# A nanobody against a spider Pre-C2HC domain-containing protein

The target is a Pre-C2HC domain-containing protein from Trichonephila clavata, possibly just one domain of it.

Target sequence: MKQEFDSIPPLSERPLKVVIKGLLASTDINDIKTDLTNQGFPIIKVAQLTQRQSKFPLPLFMVEIRKHVPDAPDIFDLRKCCYLSVTVDWFRKRPGAT

Starting nanobody: QVQLVETGGGLVQTGGSLRLSCKASGRTSSIQVMGWFRQAPGKERDFVAKIYSRDDYTTYADSVKGRFTISRDNASNMVYLLMNNLKPEDTAVYYCAASLGLRLRGKNGDDANYWGQGTQVTVSS

Residues are numbered sequentially along each chain, not by an antibody scheme. All structures and binding changes here are computed, not measured.

The starting design binds mainly through CDR2 and CDR3. In CDR2, Lys50 forms salt bridges with target Asp74 and Asp77, and Asp55 forms one with target Lys67. Binder Tyr52 and Tyr57, with Leu102 in CDR3, cover a hydrophobic patch around target Phe76 and Trp90. Binder Arg103 and Arg105 hydrogen-bond to the target backbone, while framework Lys65 pairs with target Asp71. Each candidate is built from and compared with the incumbent, the best design so far.

## 1. Y52L+D55W+L102V

Bottom line on Y52L+D55W+L102V: much poorer predicted binding. No reliable pose emerges. Leucine cannot make Tyr52's hydrogen bond to target Asp74, tryptophan lacks Asp55's charge for target Lys67, and valine shortens a hydrophobic contact. Their separate effects are unknown.

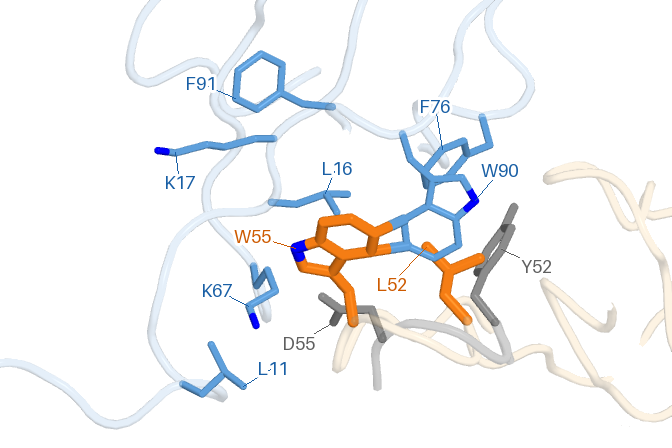
D55W and Y52L near target Lys67, Phe76 and Trp90, with old side chains gray, new ones orange and target residues blue. In every panel, a dashed line is a polar contact in that particular model; only those that persist from model to model count as bonds in the text.

## 2. L102N

The L102N variant is predicted to bind about as tightly as the incumbent. Leucine packs against target Phe76, Asp89 and Trp90; asparagine keeps the first contact and hydrogen-bonds to the other two. Polar bonds seem to offset the lost packing. The incumbent stays.

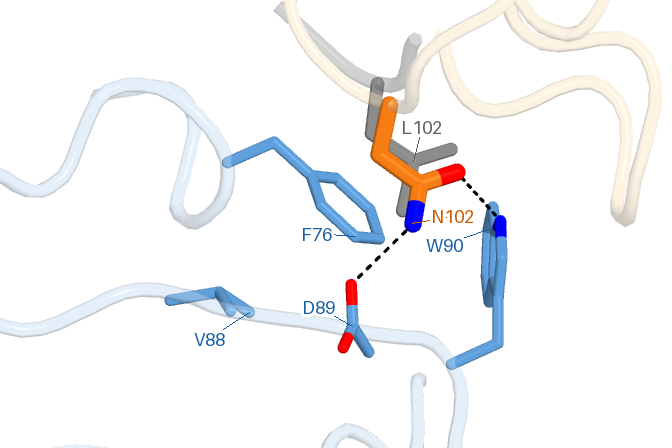
L102N beside target Phe76, Asp89 and Trp90.

## 3. Y52R+D56Q+L104R

Introduce Y52R+D56Q+L104R and what you get is a steep decline in predicted binding. The complex cannot be placed with confidence. Binder Tyr52 gives up its ring against target Phe76 and Trp90, whereas Asp56 had no steady contact and Leu104 only grazed target Asp77.

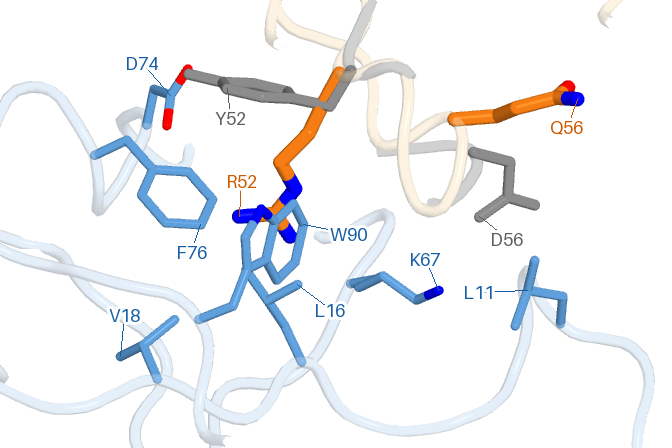
Y52R and D56Q, overlaid on the earlier pose, near target Lys67, Asp74, Phe76 and Trp90.

## 4. L104R

The predicted effect of L104R alone is strongly unfavorable. Again the pose is unreliable, so this edit could account for the previous result by itself. Leucine's faint contact with target Asp77 does not explain the loss; it may instead support the shape of CDR3.

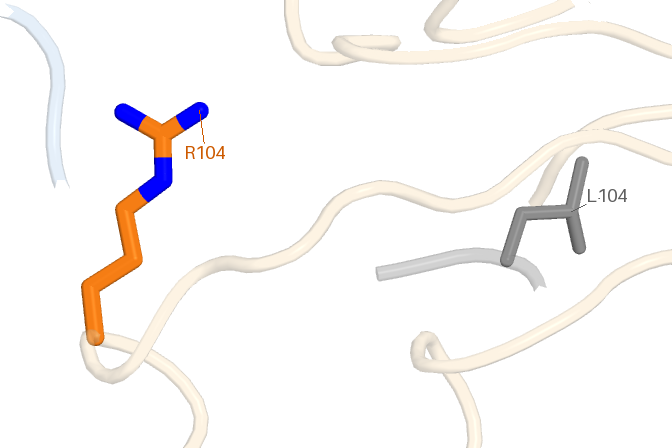
L104R overlaid on the earlier pose, with no target residue close enough to draw.

## 5. Q32E

For the Q32E variant, predicted affinity rises relative to the incumbent. This CDR1 position only brushes target Trp90, before and after. Elsewhere, binder Arg54 is no longer close to like-charged target Arg92, and binder Thr59 loses its hydrogen bond to target Asp74. Eased repulsion may help, though the contacts give no firm explanation. Q32E is carried forward.

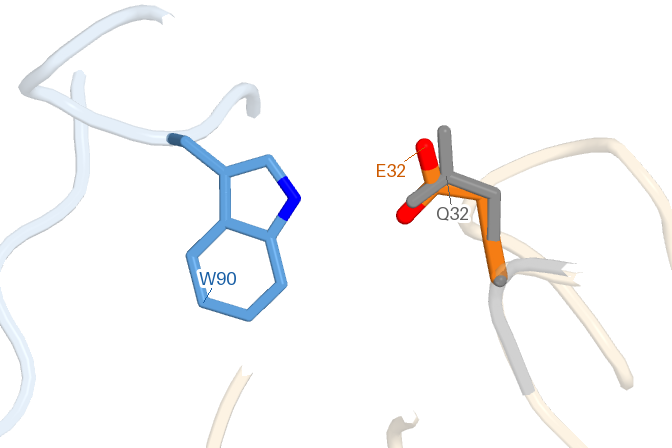
Q32E near target Trp90, with the old binder overlaid on the new pose.

## 6. K50Y+D56N+L102M

Bottom line on K50Y+D56N+L102M: far weaker modelled binding. No pose is dependable. Tyrosine cannot supply Lys50's salt bridges to target Asp74 and Asp77, and asparagine removes the charge of Asp56, which in this incumbent pairs with target Lys67. These losses are plausible causes, but methionine's effect cannot be separated from them.

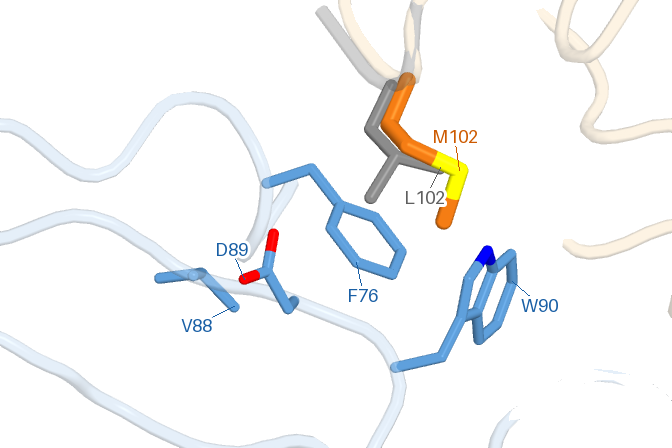
L102M, overlaid on the earlier pose, beside target Phe76, Asp89 and Trp90.

## 7. Y52I+D56P+L104I

The Y52I+D56P+L104I variant is expected to bind far less tightly than the incumbent. Its placement is uncertain. The binder loses the ring at 52 and the acid at 56, which contacted target Lys67 and His68. Proline may also distort CDR2, and isoleucine alters the sensitive position 104.

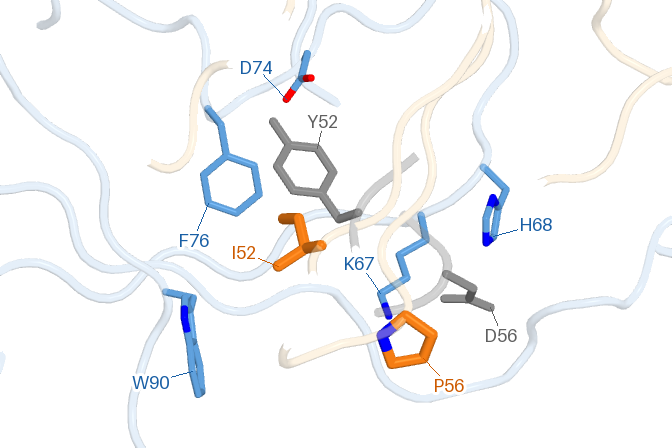
Y52I and D56P near target Lys67, His68, Asp74, Phe76 and Trp90.

## 8. Y52H+T59Y+G101S

Introduce Y52H+T59Y+G101S and predicted binding improves. Binder His52 keeps a ring against target Phe76 and Trp90, while binder Tyr57 takes over the hydrogen bond to target Asp74. At 59, tyrosine reaches further than threonine, adding packing on target Pro73 and a hydrogen bond to the backbone of target Ala72. Binder Ser101 makes no steady contact.

The broader coverage may outweigh lost salt bridges, including that from binder Lys50 to target Asp77. All three edits are carried forward.

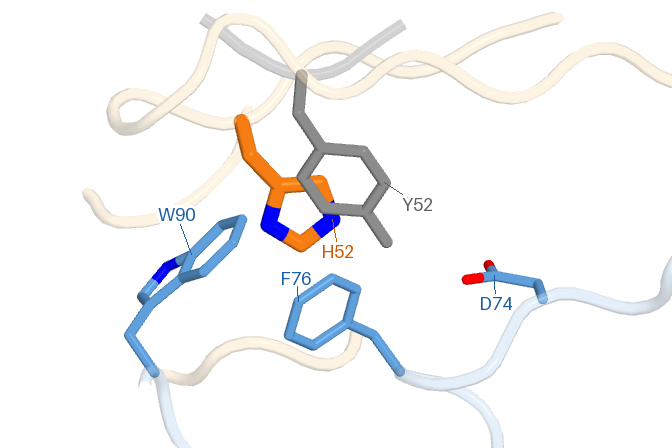
Y52H beside target Asp74, Phe76 and Trp90.

## 9. S29D+E32Q+L102N

The computed effect of S29D+E32Q+L102N on binding is unfavorable. Neither CDR1 position makes steady contact in this candidate, and Asn102 packs on target Phe76 and hydrogen-bonds to target Trp90. Since L102N was neutral earlier, undoing Q32E is a reasonable suspect, though it is not isolated here.

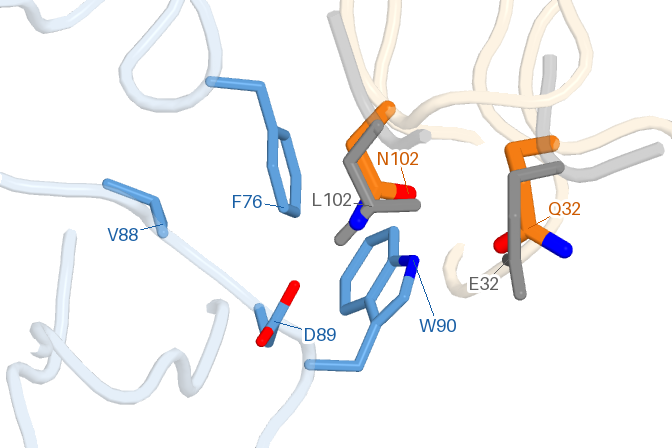
L102N and E32Q with target Phe76, Asp89 and Trp90.

## 10. Y57S+L102V+D111E

For the Y57S+L102V+D111E variant, predicted affinity rises. Yet each edited residue touches less. Serine abandons Tyr57's contacts with target Leu16, Asp74, Phe76 and Trp90, and valine packs only on target Phe76. Glutamate loses Asp111's salt bridge to target Arg79, along with its unfavorable closeness to target Asp77.

Meanwhile, binder Lys50 regains its salt bridge to target Asp77, and binder His52 hydrogen-bonds to target Asp74. Smaller neighbors may let these two settle in. This candidate becomes the incumbent.

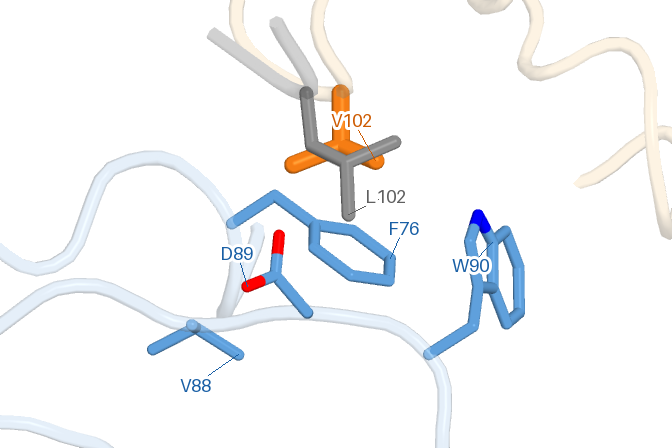
L102V beside target Phe76, Asp89 and Trp90.

## 11. D55G

Bottom line on D55G: poorer predicted binding. Aspartate pairs with target Lys67 and packs on target Trp90, while glycine barely reaches the lysine. Losing both interactions probably explains the decline.

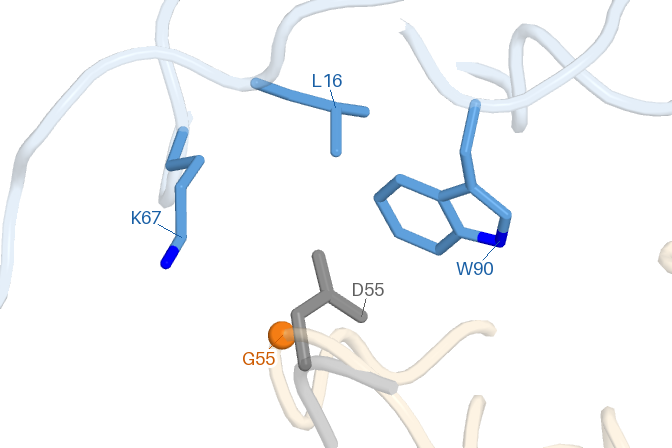
D55G near target Leu16, Lys67 and Trp90.

## 12. L104E

The L104E variant is predicted to bind much less tightly than the incumbent. No trustworthy pose forms. With both charges now faring badly at a position that hardly meets the target, a structural role for the hydrophobic leucine looks more likely than a need for any particular charge.

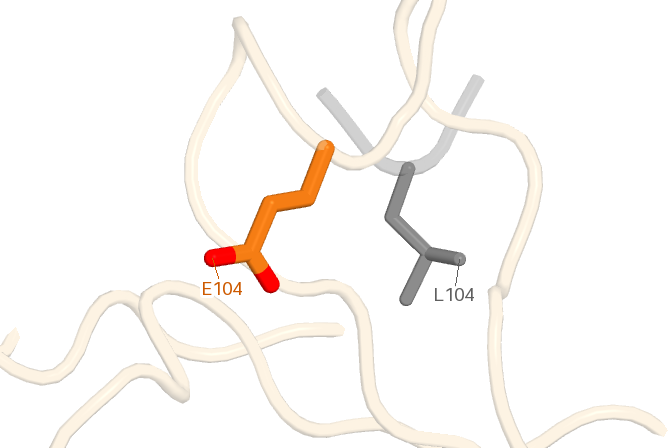
L104E overlaid on the earlier pose, with no target residue close enough to draw.

## 13. Y59L+R103K+D110G

Introduce Y59L+R103K+D110G and modelled binding drops sharply. Binder Leu59 keeps target Asp74 but loses Pro73. Lysine swaps Arg103's hydrogen bond to the backbone of target Val88 for bonds to that of Phe76 and Leu78. Glycine erases Asp110's salt bridge with target Arg79. Any of these could contribute.

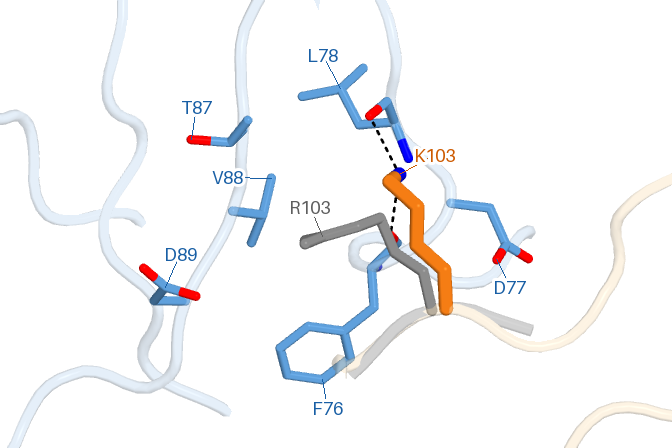
R103K near target Phe76, Leu78 and Val88.

## 14. K50R

The predicted effect of K50R is strongly unfavorable. Lysine bridges target Asp74 and Asp77; arginine pairs only with Asp74, and binder His52 loses its hold on that same residue. Extra CDR3 packing does not compensate. The charge is unchanged, so the bulkier group probably fits this acidic site poorly.

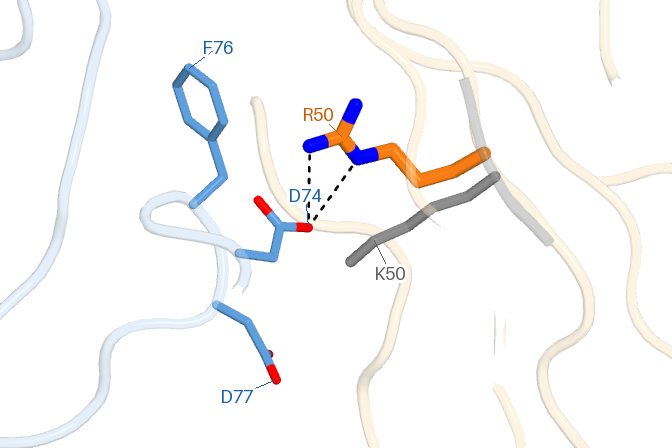
K50R beside target Asp74, Phe76 and Asp77.

## 15. S29D+Y59T+V102L

For the S29D+Y59T+V102L variant, computed affinity falls a long way. Binder Leu102 recovers packing on target Asp89 and Trp90, but Thr59 loses target Pro73 and only grazes Asp74. Binder Asp29 makes no steady contact. The result fits a useful role for Tyr59 without proving it.

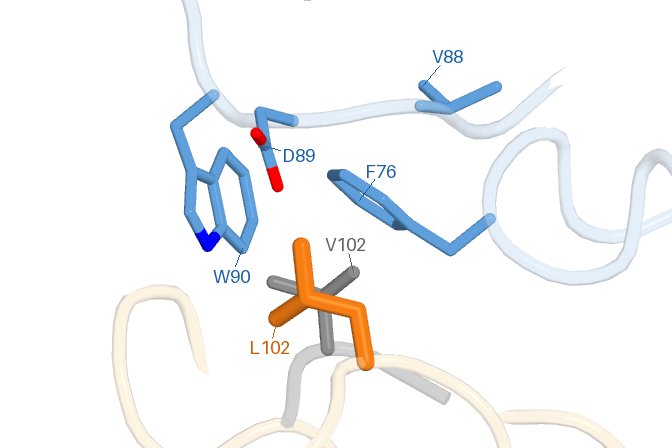
V102L beside target Phe76, Asp89 and Trp90.

## 16. D55E

Bottom line on D55E: weaker predicted binding. Glutamate keeps the salt bridge to target Lys67 and the packing on Trp90, and even adds target Leu16, so the contacts do not explain the decline. Taken with D55G, it suggests that aspartate's length matters as well as its charge.

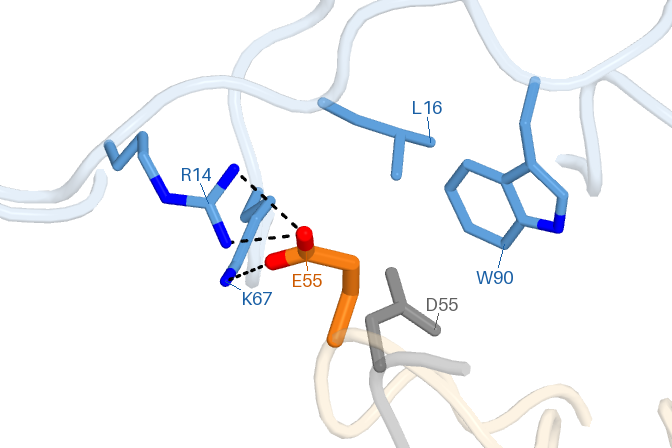
D55E near target Leu16, Lys67 and Trp90.

## 17. R54Y

The R54Y variant is expected to bind far less tightly than the incumbent. Both side chains pack on target Trp90, and tyrosine removes a like-charge pairing with target Arg92, so the loss has no obvious cause. Arginine may lie better against the tryptophan ring.

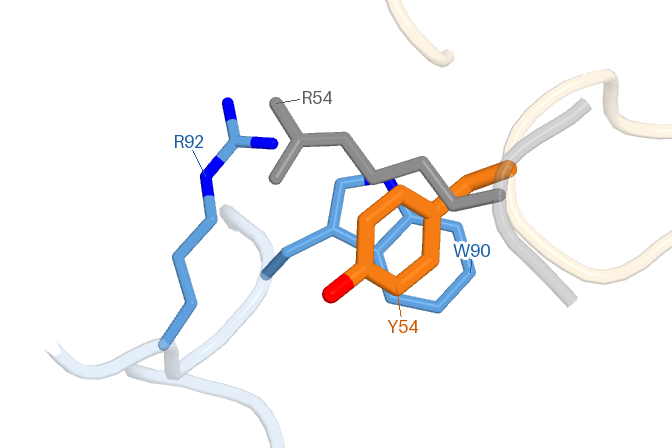
R54Y beside target Trp90 and Arg92.

## 18. H52N+V102F+R105H

Introduce H52N+V102F+R105H and predicted binding declines markedly. Binder Asn52 loses target Asp74 and Phe76 and only skims Trp90. Binder Phe102 spreads onto target Asp89 and Trp90, while His105 hydrogen-bonds to target Asp77 but leaves Arg79. The loss at 52 may outweigh the added contacts.

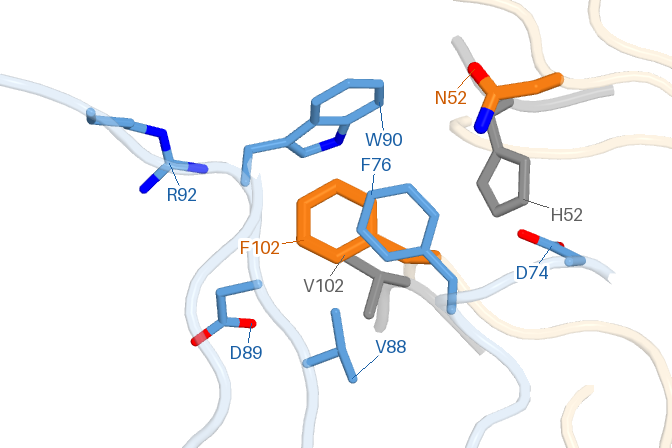
V102F and H52N near target Asp74, Phe76, Asp89 and Trp90.

## 19. H52P+L104H+R105W

The modelled effect of H52P+L104H+R105W is strongly unfavorable. Proline keeps none of His52's contacts with target Asp74 and Phe76. Binder His104 and Trp105 only brush the surface around target Asp77 and Arg79, where Arg105 had packed. Both loops appear to lose their grip.

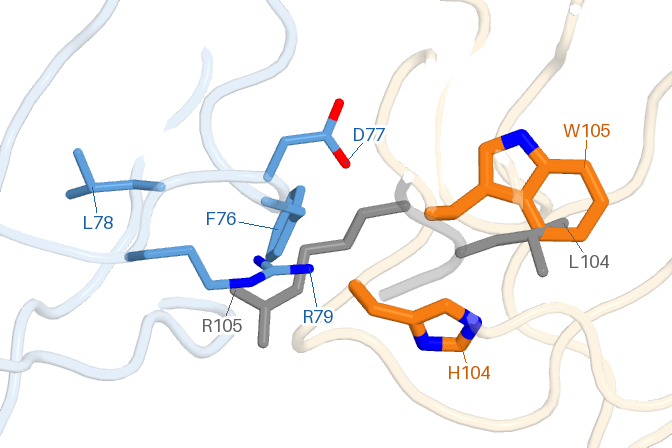
R105W and L104H near target Phe76, Asp77 and Arg79.

## The final design

The best design is candidate 10, carrying Q32E+Y52H+Y57S+T59Y+G101S+L102V+D111E. It is predicted to bind far better than the start, with a confidently modelled interface.

Final sequence: QVQLVETGGGLVQTGGSLRLSCKASGRTSSIEVMGWFRQAPGKERDFVAKIHSRDDSTYYADSVKGRFTISRDNASNMVYLLMNNLKPEDTAVYYCAASLSVRLRGKNGDEANYWGQGTQVTVSS

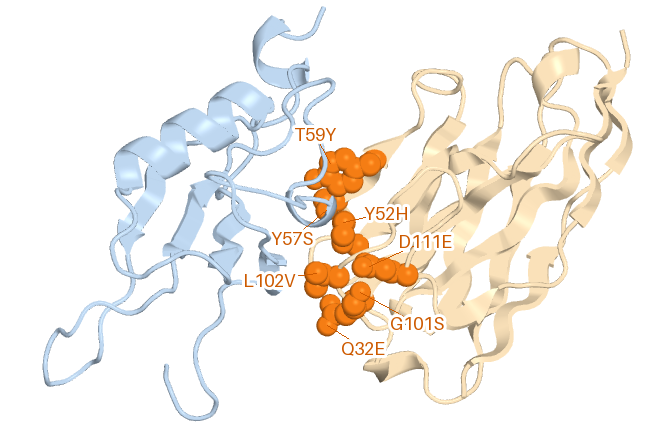
The final complex, with the target pale blue, the binder pale orange and side chains that differ from the start as orange spheres.

## What this target wants

The predictions favor a binder centered on target Asp74, Phe76 and Asp77. Lysine at binder position 50 serves both acids, and an aromatic ring that can hydrogen-bond, histidine in the final design, suits position 52. At the target's Trp90 and Lys67, single edits support keeping binder Arg54 and Asp55. Away from the main contacts, they support Glu32 and Leu104.

Evidence from combined edits, which is less direct, favors binder Tyr59 over target Pro73, Arg103 at the target backbone, and Arg105 and Asp110 beside target Arg79. Binder position 102 tolerates leucine, asparagine or valine against target Phe76, and 57 can be small.

The predictions argue against charge at 104, losing the ring at 52, and assuming that K50R or D55E is harmless because the charge is preserved. Extra contacts alone do not reliably improve predicted binding.